Tuning a nanobody against a Mollisiaceae nucleoside 2-deoxyribosyltransferase domain-containing protein

The starting design was a 117-residue nanobody sitting across loops and helices of its target, a nucleoside 2-deoxyribosyltransferase domain-containing protein from Mollisiaceae. All structures and binding outcomes here were computed, not measured.

Target sequence: MSEPHSKFKLIRAPQPYPTTQPIVFLSGTIHYSSATDWRGHVSSSLSHLPITVLNPHRADWDSSWKEDIKFQPFKDQVNWELAGMEAADMLAVYFGTNTEAPITLMELGLAAREKGKKCVVACVDGYKKKGNVQVVCERYAIEVVSNEEELGKAVLVKLKELGVEGA

Starting binder: QVQLQESGGGLVQPGGSLRLSCAASGFTISDLNMRWYRQAPGEEREFVAFITSIGGITNYADSVKGRFTISRDNGKNTLYLQMNSLKPEDTAVYFCVANARRSPASWGQGTQVTVSS

Predicted starting complex, target first:
């Protein structure tokens, strides 16, 4: 059993985060219909590295909040996510089985069009828009894998390319 | 071929100023998140400053905050680090780094800054 690297940081929205080390942003399915904790798996697989992982999923999210630009807590969350995606050196994107993931689709589109942004996408069999995701990723040379284990491994490879010690 | 070249280092007295440049060839740095790091002999590489590709976010190490400014000039494909109020502790080789989607991150060769009275 290995301890997390002393510099490893897992930061959940809406907390501020350092930019002193490489940043991985976790974009993906927020519905747990498959009971998969892909964010926990990916975070754990990276915890031996001196990096910052940004997790937009927060325990204090109130499901009664209006998704409206005039509602400040919602706007703050979206801005945190957009800033995190901008600051990230890499996005790890996950599309879960039998989910819609409309915000994740929008985030993939933003990332695919940003020339310097590294991405790895896990698109699990049974994701409703898998074909569209596959075609977009092919067009923009974005690596696609099939599950959260492969996602963690592919992220490690990309972090090695960034020169992260221990990757 | 993707390359980064730092310049602008030198010997300076405490309290002085230097402006470092990081010029890119083979790619456009304005599309990339960029960082400055520094390394003194026998020490670990230390983060100095960060700027995002679209320029919305900058951040600095506490030791340089208020004294150093990271910026970019899209027309010149160049990243800058303006260093003011220099201290002996700022003596190091300074490196710029670029993150690119389809290739490994590019590191520059570095430029030496020496602050001594």
């Amino acid at each position: 059993m290995s301890e997390p690297h002393s510099k490893f940081k897992l930061i959940r929205a809406p907390q501020p985060y350092p930019t002193t080390q490489p940043i991985v942003f976790l974009s993906g399915t927020i519905h747990y219909s498959s009971a998969t904790d892909w964010r926990g798996h990916v975070s754990s697989s990276l915890s031996h590295l001196p990096i910052t992982v940004l997790n937009p999923h927060r325990a204090d999210w109130d499901s009664s909040w209006k998704e409206d630009i005039k509602f400040q807590p919602f706007k703050d969350q979206v801005n945190w996510e957009l800033a995190g995606m901008e600051a990230a050196d890499m996005l790890a994107v996950y599309f879960g089985t039998n989910t819609e993931a409309p915000i994740t689709l929008m985030e993939l589109g933003l990332a695919a069009r940003e020339k310097g942004k590294k991405c790895v996408v896990a698109c699990v069999d049974g994701y409703k828009k898998k074909g569209n995701v596959q075609v977009v990723c092919e067009r923009y040379a974005i690596e696609v894998v099939s599950n959260e284990e492969e996602l963690g491994k592919a992220v490690l490879v990309k972090l090695k390319e960034l020169g992260v010690e221990g990757a | 071929q993707v390359q980064l070249q730092e310049s602008g280092g030198g010997l300076v007295q405490p309290g002085g100023s230097l402006r470092l440049s990081c010029a890119a060839s083979g790619f456009t740095i304005s599309d990339l998140n960029m960082r400055w790091y520094r390394q003194a002999p026998g020490e670990e590489r230390e983060f100095v400053a960060f700027i995002t590709s679209i320029g919305g976010i900058t951040n600095y190490a506490d030791s340089v905050k208020g004294r150093f400014t990271i910026s970019r000039d899209n027309g010149k494909n160049t990243l800058y680090l303006q260093m003011n109020s220099l201290k002996p502790e700022d003596t190091a080789v300074y490196f710029c780094v670029a993150n690119a989607r389809r290739s490994p991150a590019s590191w520059g060769q570095g430029t030496q800054v020496t602050v001594s009275s």

Numbering is sequential along each chain, not by an antibody scheme. In the binder's CDR1, N33 hydrogen-bonded to the target backbone at E86, A87 and A88, R35 made a salt bridge with target D89, and D31 rested against target K115. CDR2 covered target T19, A83, E86 and A87 and reached E114, while framework F47 lay against target T19 and T20. CDR3 met target L162 through N99. Each candidate was made from, and compared with, the best design so far, called the reference.

1. L32H+R101K changed two binder residues that had no stable contact with the target. With both in place, the binder was predicted to outperform the starting design, and it became the reference. H32 still made no lasting contact, but K101 formed a backbone-to-backbone hydrogen bond with target L162, and binder A100 settled against target V164. Closer seating of CDR3 may have helped, though neither change was isolated.

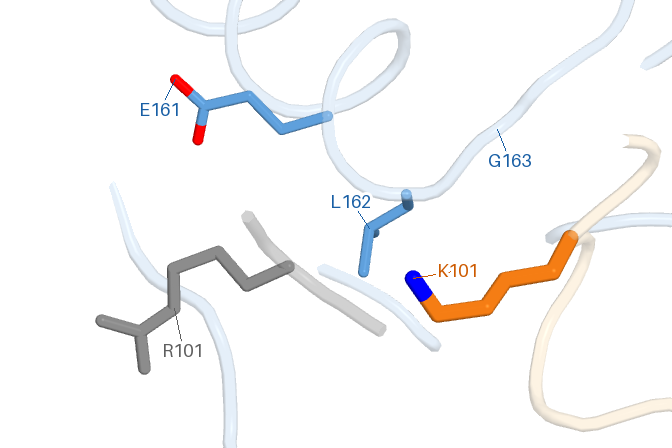
R101K near target E161, L162 and G163, with the old binder laid onto the new pose (old side chain gray, new orange, target residues blue). Throughout, dashed lines are the polar contacts of just the one model drawn; the discussion ignores those that don't recur across predictions.

2. A100L+S103G replaced an alanine lying against target P22 and V164 and a serine with no steady partner. The variant showed better predicted binding, and both changes were kept. The pose shifted: the L100 and G103 backbones bonded to target K118, G103 also to target E161, and binder D31 to the backbone of target G116, while the L162 bond was lost. The pair probably reshaped CDR3 so that its main chain could engage.

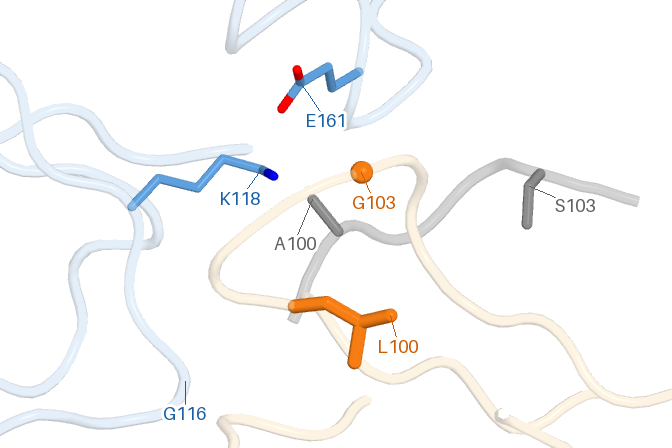
A100L+S103G near target G116, K118 and E161, with the old binder laid onto the new pose.

3. D31I+R35Y altered the aspartate touching target K115 and G116 and the arginine bonded to target D89 and the T19 backbone. Here's what that did: it sharply lowered predicted affinity, so the reference stood. No reliable pose emerged. Losing the salt bridge was a plausible cause, but D31I may have contributed.

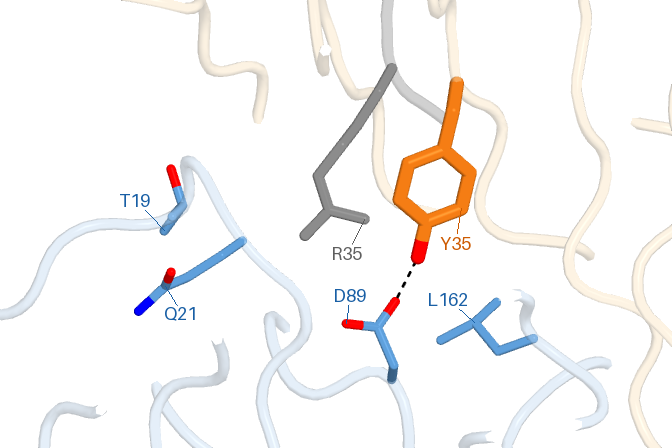
R35Y with target T19, Q21, D89 and L162.

4. L100G+K101R changed two residues whose backbones bonded to target K118. Binder K101 also lay along target K115 to K117 and bonded to the backbone of target Y140. On this prediction, the pair would weaken binding, so it was dropped. The pose moved, with R101 bonding to target E161 and L162, G100 only grazing the surface, and binder D31 losing its bond to target G116. The earlier shift seemed largely reversed.

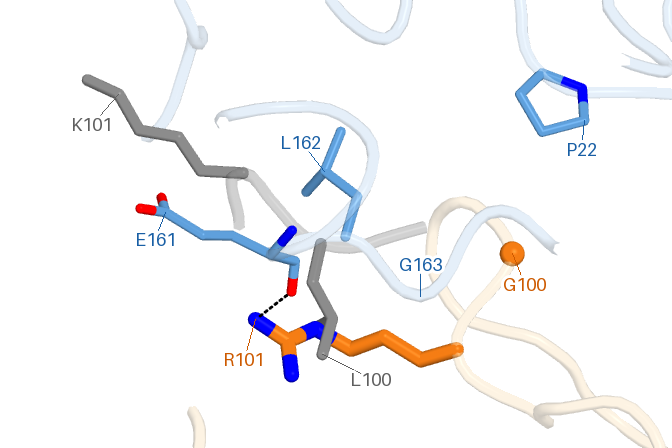
L100G+K101R near target P22, E161, L162 and G163, with the old binder laid onto the new pose.

5. R102T replaced an arginine that only brushed target K118, A141 and E161. With it in place, the binder roughly matched the reference in modelled binding, and it was not adopted. T102 was similarly peripheral, which probably explained the tolerance, although binder K101 switched its hydrogen bonds to the backbone of target A112 and E114.

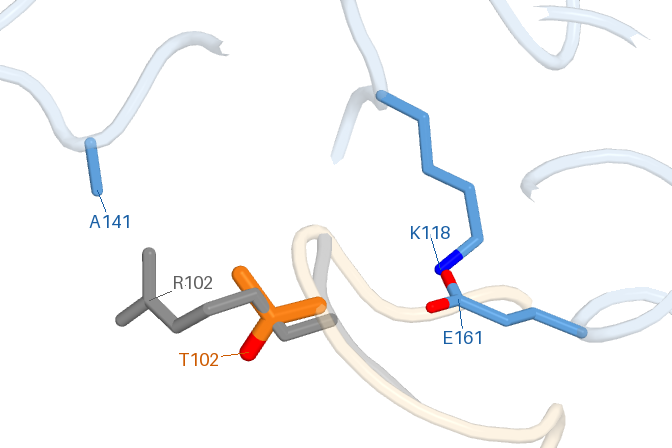
R102T with target K118, A141 and E161.

6. D31Q+H32F changed two residues touching target G116, with D31 also against target K115. This variant showed poorer predicted binding and was set aside. Q31 kept the aspartate's contacts, and F32 lay against target K115 and G116. However, binder N33 and R35 lost bonds to the target backbone at A88 and T19 respectively, suggesting that the bulkier pair disturbed the rest of CDR1.

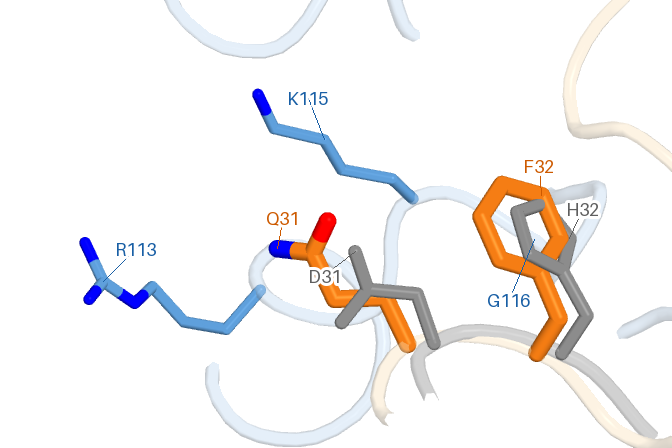
D31Q+H32F with target R113, K115 and G116.

7. L100I swapped in an isomer where the binder backbone bonded to target K118. It lowered predicted affinity, so leucine stayed. That bond survived, but binder N33 and R35 each lost a hydrogen bond to the target backbone, and binder E44 came near the like-charged target E165. Branching next to the main chain may have strained the loop's fit.

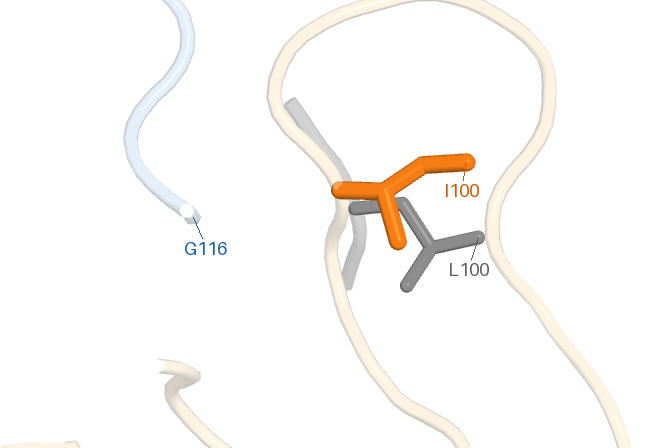
L100I with target G116.

8. D31N+S53F altered the aspartate on target K115 and G116 and a serine that by now just grazed target E114. On this prediction, binding would be weaker, and neither change was kept. F53 pressed against target E86 and E114, while N31 held G116 but left K115. Binder N33, R35 and G56 lost hydrogen bonds. Crowding by the ring or loss of the negative charge could have been responsible.

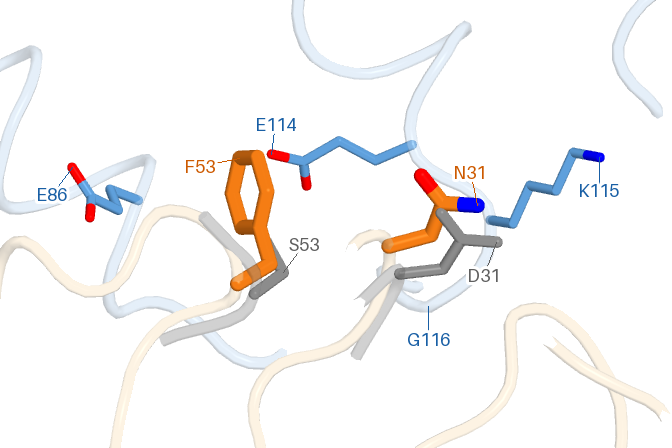
D31N+S53F with target E86, E114, K115 and G116.

9. R35Y+S53F replaced the arginine paired with target D89 and the serine near target E114. With these in place, the binder was predicted to fall far below the reference, which was retained. No dependable pose was found. Both R35Y candidates had now ended this way, implicating the salt bridge, although R35Y was never tested alone.

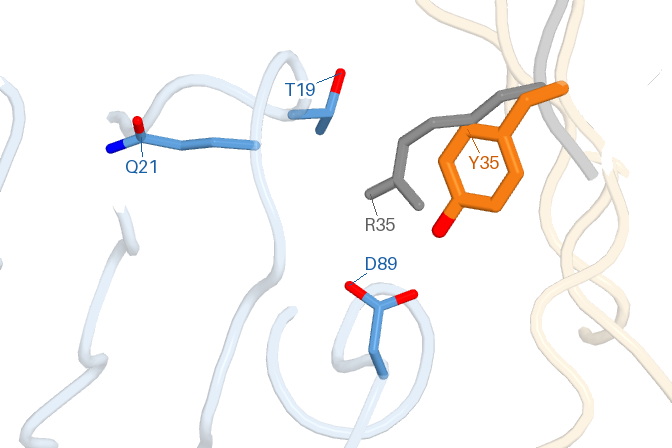
R35Y with target T19, Q21 and D89, the variant laid onto the earlier design's pose.

10. T52N+K101Y changed the threonine hydrogen-bonded to target E86 and the lysine contacting target K115 to K118 and Y140. The variant showed far poorer computed binding and was discarded. Its placement was too uncertain for contacts to explain why, though tyrosine would probably be a poor substitute for a flexible cation among backbone carbonyls.

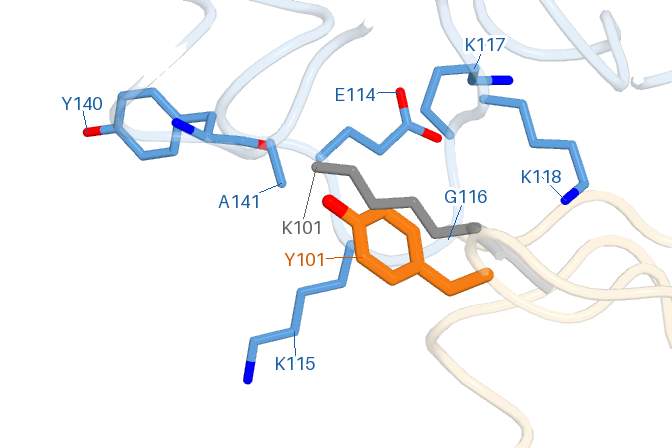
K101Y with target E114 to K118, Y140 and A141.

11. S53G+R102T altered two lightly engaged residues, one near target E114 and the other near target K118, A141 and E161. Here's what the pair did: it raised predicted affinity, giving a new reference. G53 had no stable contact and T102 stayed marginal, but binder I54 now leaned on target E114. Binder R35, T52 and G56 each lost a hydrogen bond, so the contacts explained the gain poorly. Since R102T alone had been neutral, glycine probably mattered, perhaps by letting CDR2 relax.

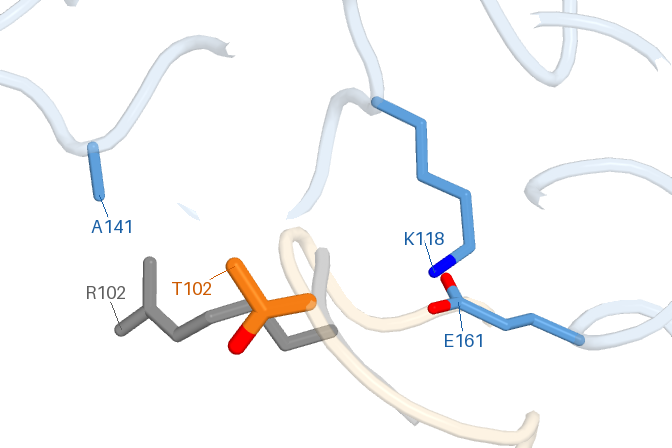
R102T with target K118, A141 and E161.

12. T52S+L100F replaced the threonine resting on target E86 and A87 and the leucine whose backbone held target K118. On this prediction, binding would be about the same, and the reference stayed. S52 only skimmed target E86, F100 kept the backbone bond, and binder K101 gained contact with target K115. Small gains and losses may have cancelled.

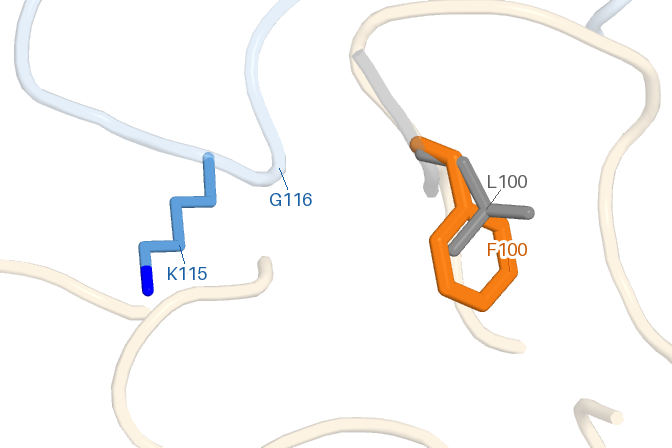
L100F with target K115 and G116.

13. N59F+K101V changed the asparagine hydrogen-bonded to target T19 and the lysine now bonded to the backbone of target A112 and K117. With both in place, the binder greatly underperformed the reference in the prediction and was dropped. F59 lay against target T19 and V101 against target K115 and G116, neither making hydrogen bonds, and binder G103 lost its bond to target E161. Nonpolar contact apparently could not replace the polar links at one or both sites.

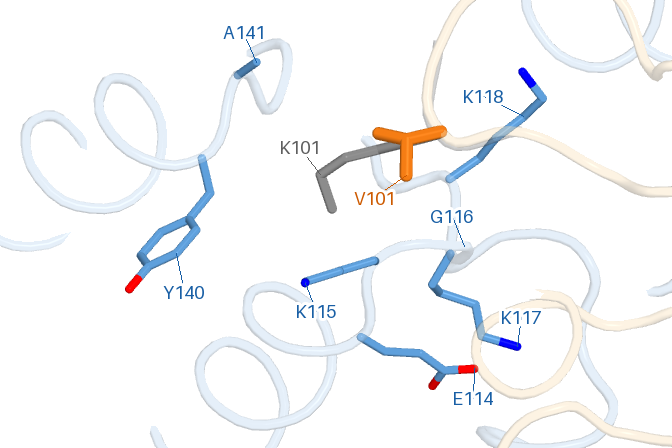
K101V with target E114 to K118, Y140 and A141.

14. D31E+L100Q changed the aspartate on target K115 and G116 and the leucine bonded through its backbone to target K118. The variant showed better predicted binding and became the reference. Those contacts persisted, E31 added a hydrogen bond to the target K115 backbone, and binder K101 settled against K115 too. Glutamate's longer reach may have helped, as might a polar residue at 100, where leucine's side chain had no steady partner.

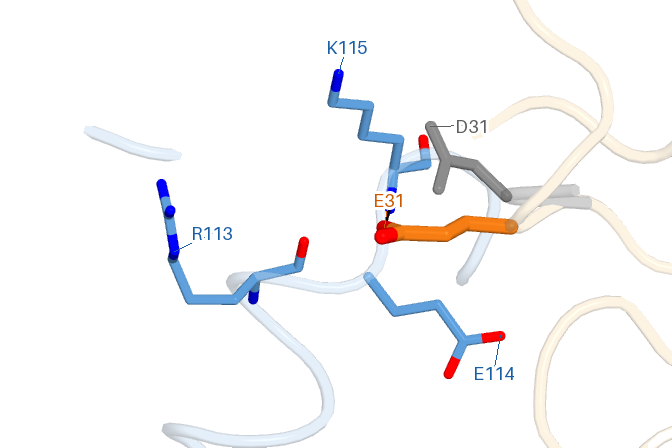
D31E with target R113, E114 and K115.

15. I57R replaced an isoleucine resting against target A83. It raised predicted affinity and was kept. R57 retained that contact, hydrogen-bonded to the A83 backbone, and lay along target E86, forming a salt bridge. Arginine likely suited this spot because its long stem preserved packing while its charged tip met the acid.

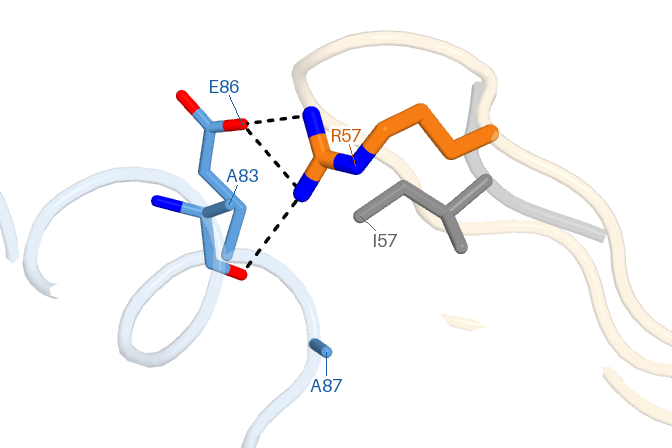
I57R with target A83, E86 and A87.

Candidate 15 was the best overall, carrying D31E+L32H+S53G+I57R+A100Q+R101K+R102T+S103G. Its interface was confidently modelled, and its predicted binding was far better than the starting design's.

Final binder: QVQLQESGGGLVQPGGSLRLSCAASGFTISEHNMRWYRQAPGEEREFVAFITGIGGRTNYADSVKGRFTISRDNGKNTLYLQMNSLKPEDTAVYFCVANQKTGPASWGQGTQVTVSS

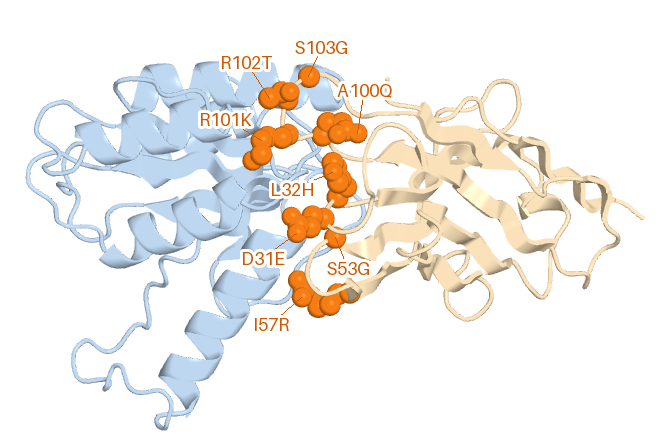
The final complex, with the target pale blue, the binder pale orange and side chains that differ from the start as orange spheres.

The predictions favored a binder that met the target's acids with arginines and its exposed backbone with hydrogen bonds. Binder R35 paired with target D89 and R57 with target E86, while binder N33 held the target backbone from E86 to A88. Binder F47, F50 and N59 covered target T19 and T20, and binder T52 and I54 rested on target E86. Around target A112 to K118, the preferred binder residues were an acid at 31, histidine at 32 and lysine at 101. Glycine suited binder positions 53 and 103, position 100 acted through its backbone and accepted leucine, phenylalanine or glutamine, and 102 took arginine or threonine.

The predictions disfavored isoleucine at binder position 100. With less certainty, because those changes came in pairs, they also argued against glycine there, replacing R35 or K101, neutralizing position 31, and adding bulky hydrophobic rings at 32, 53 or 59.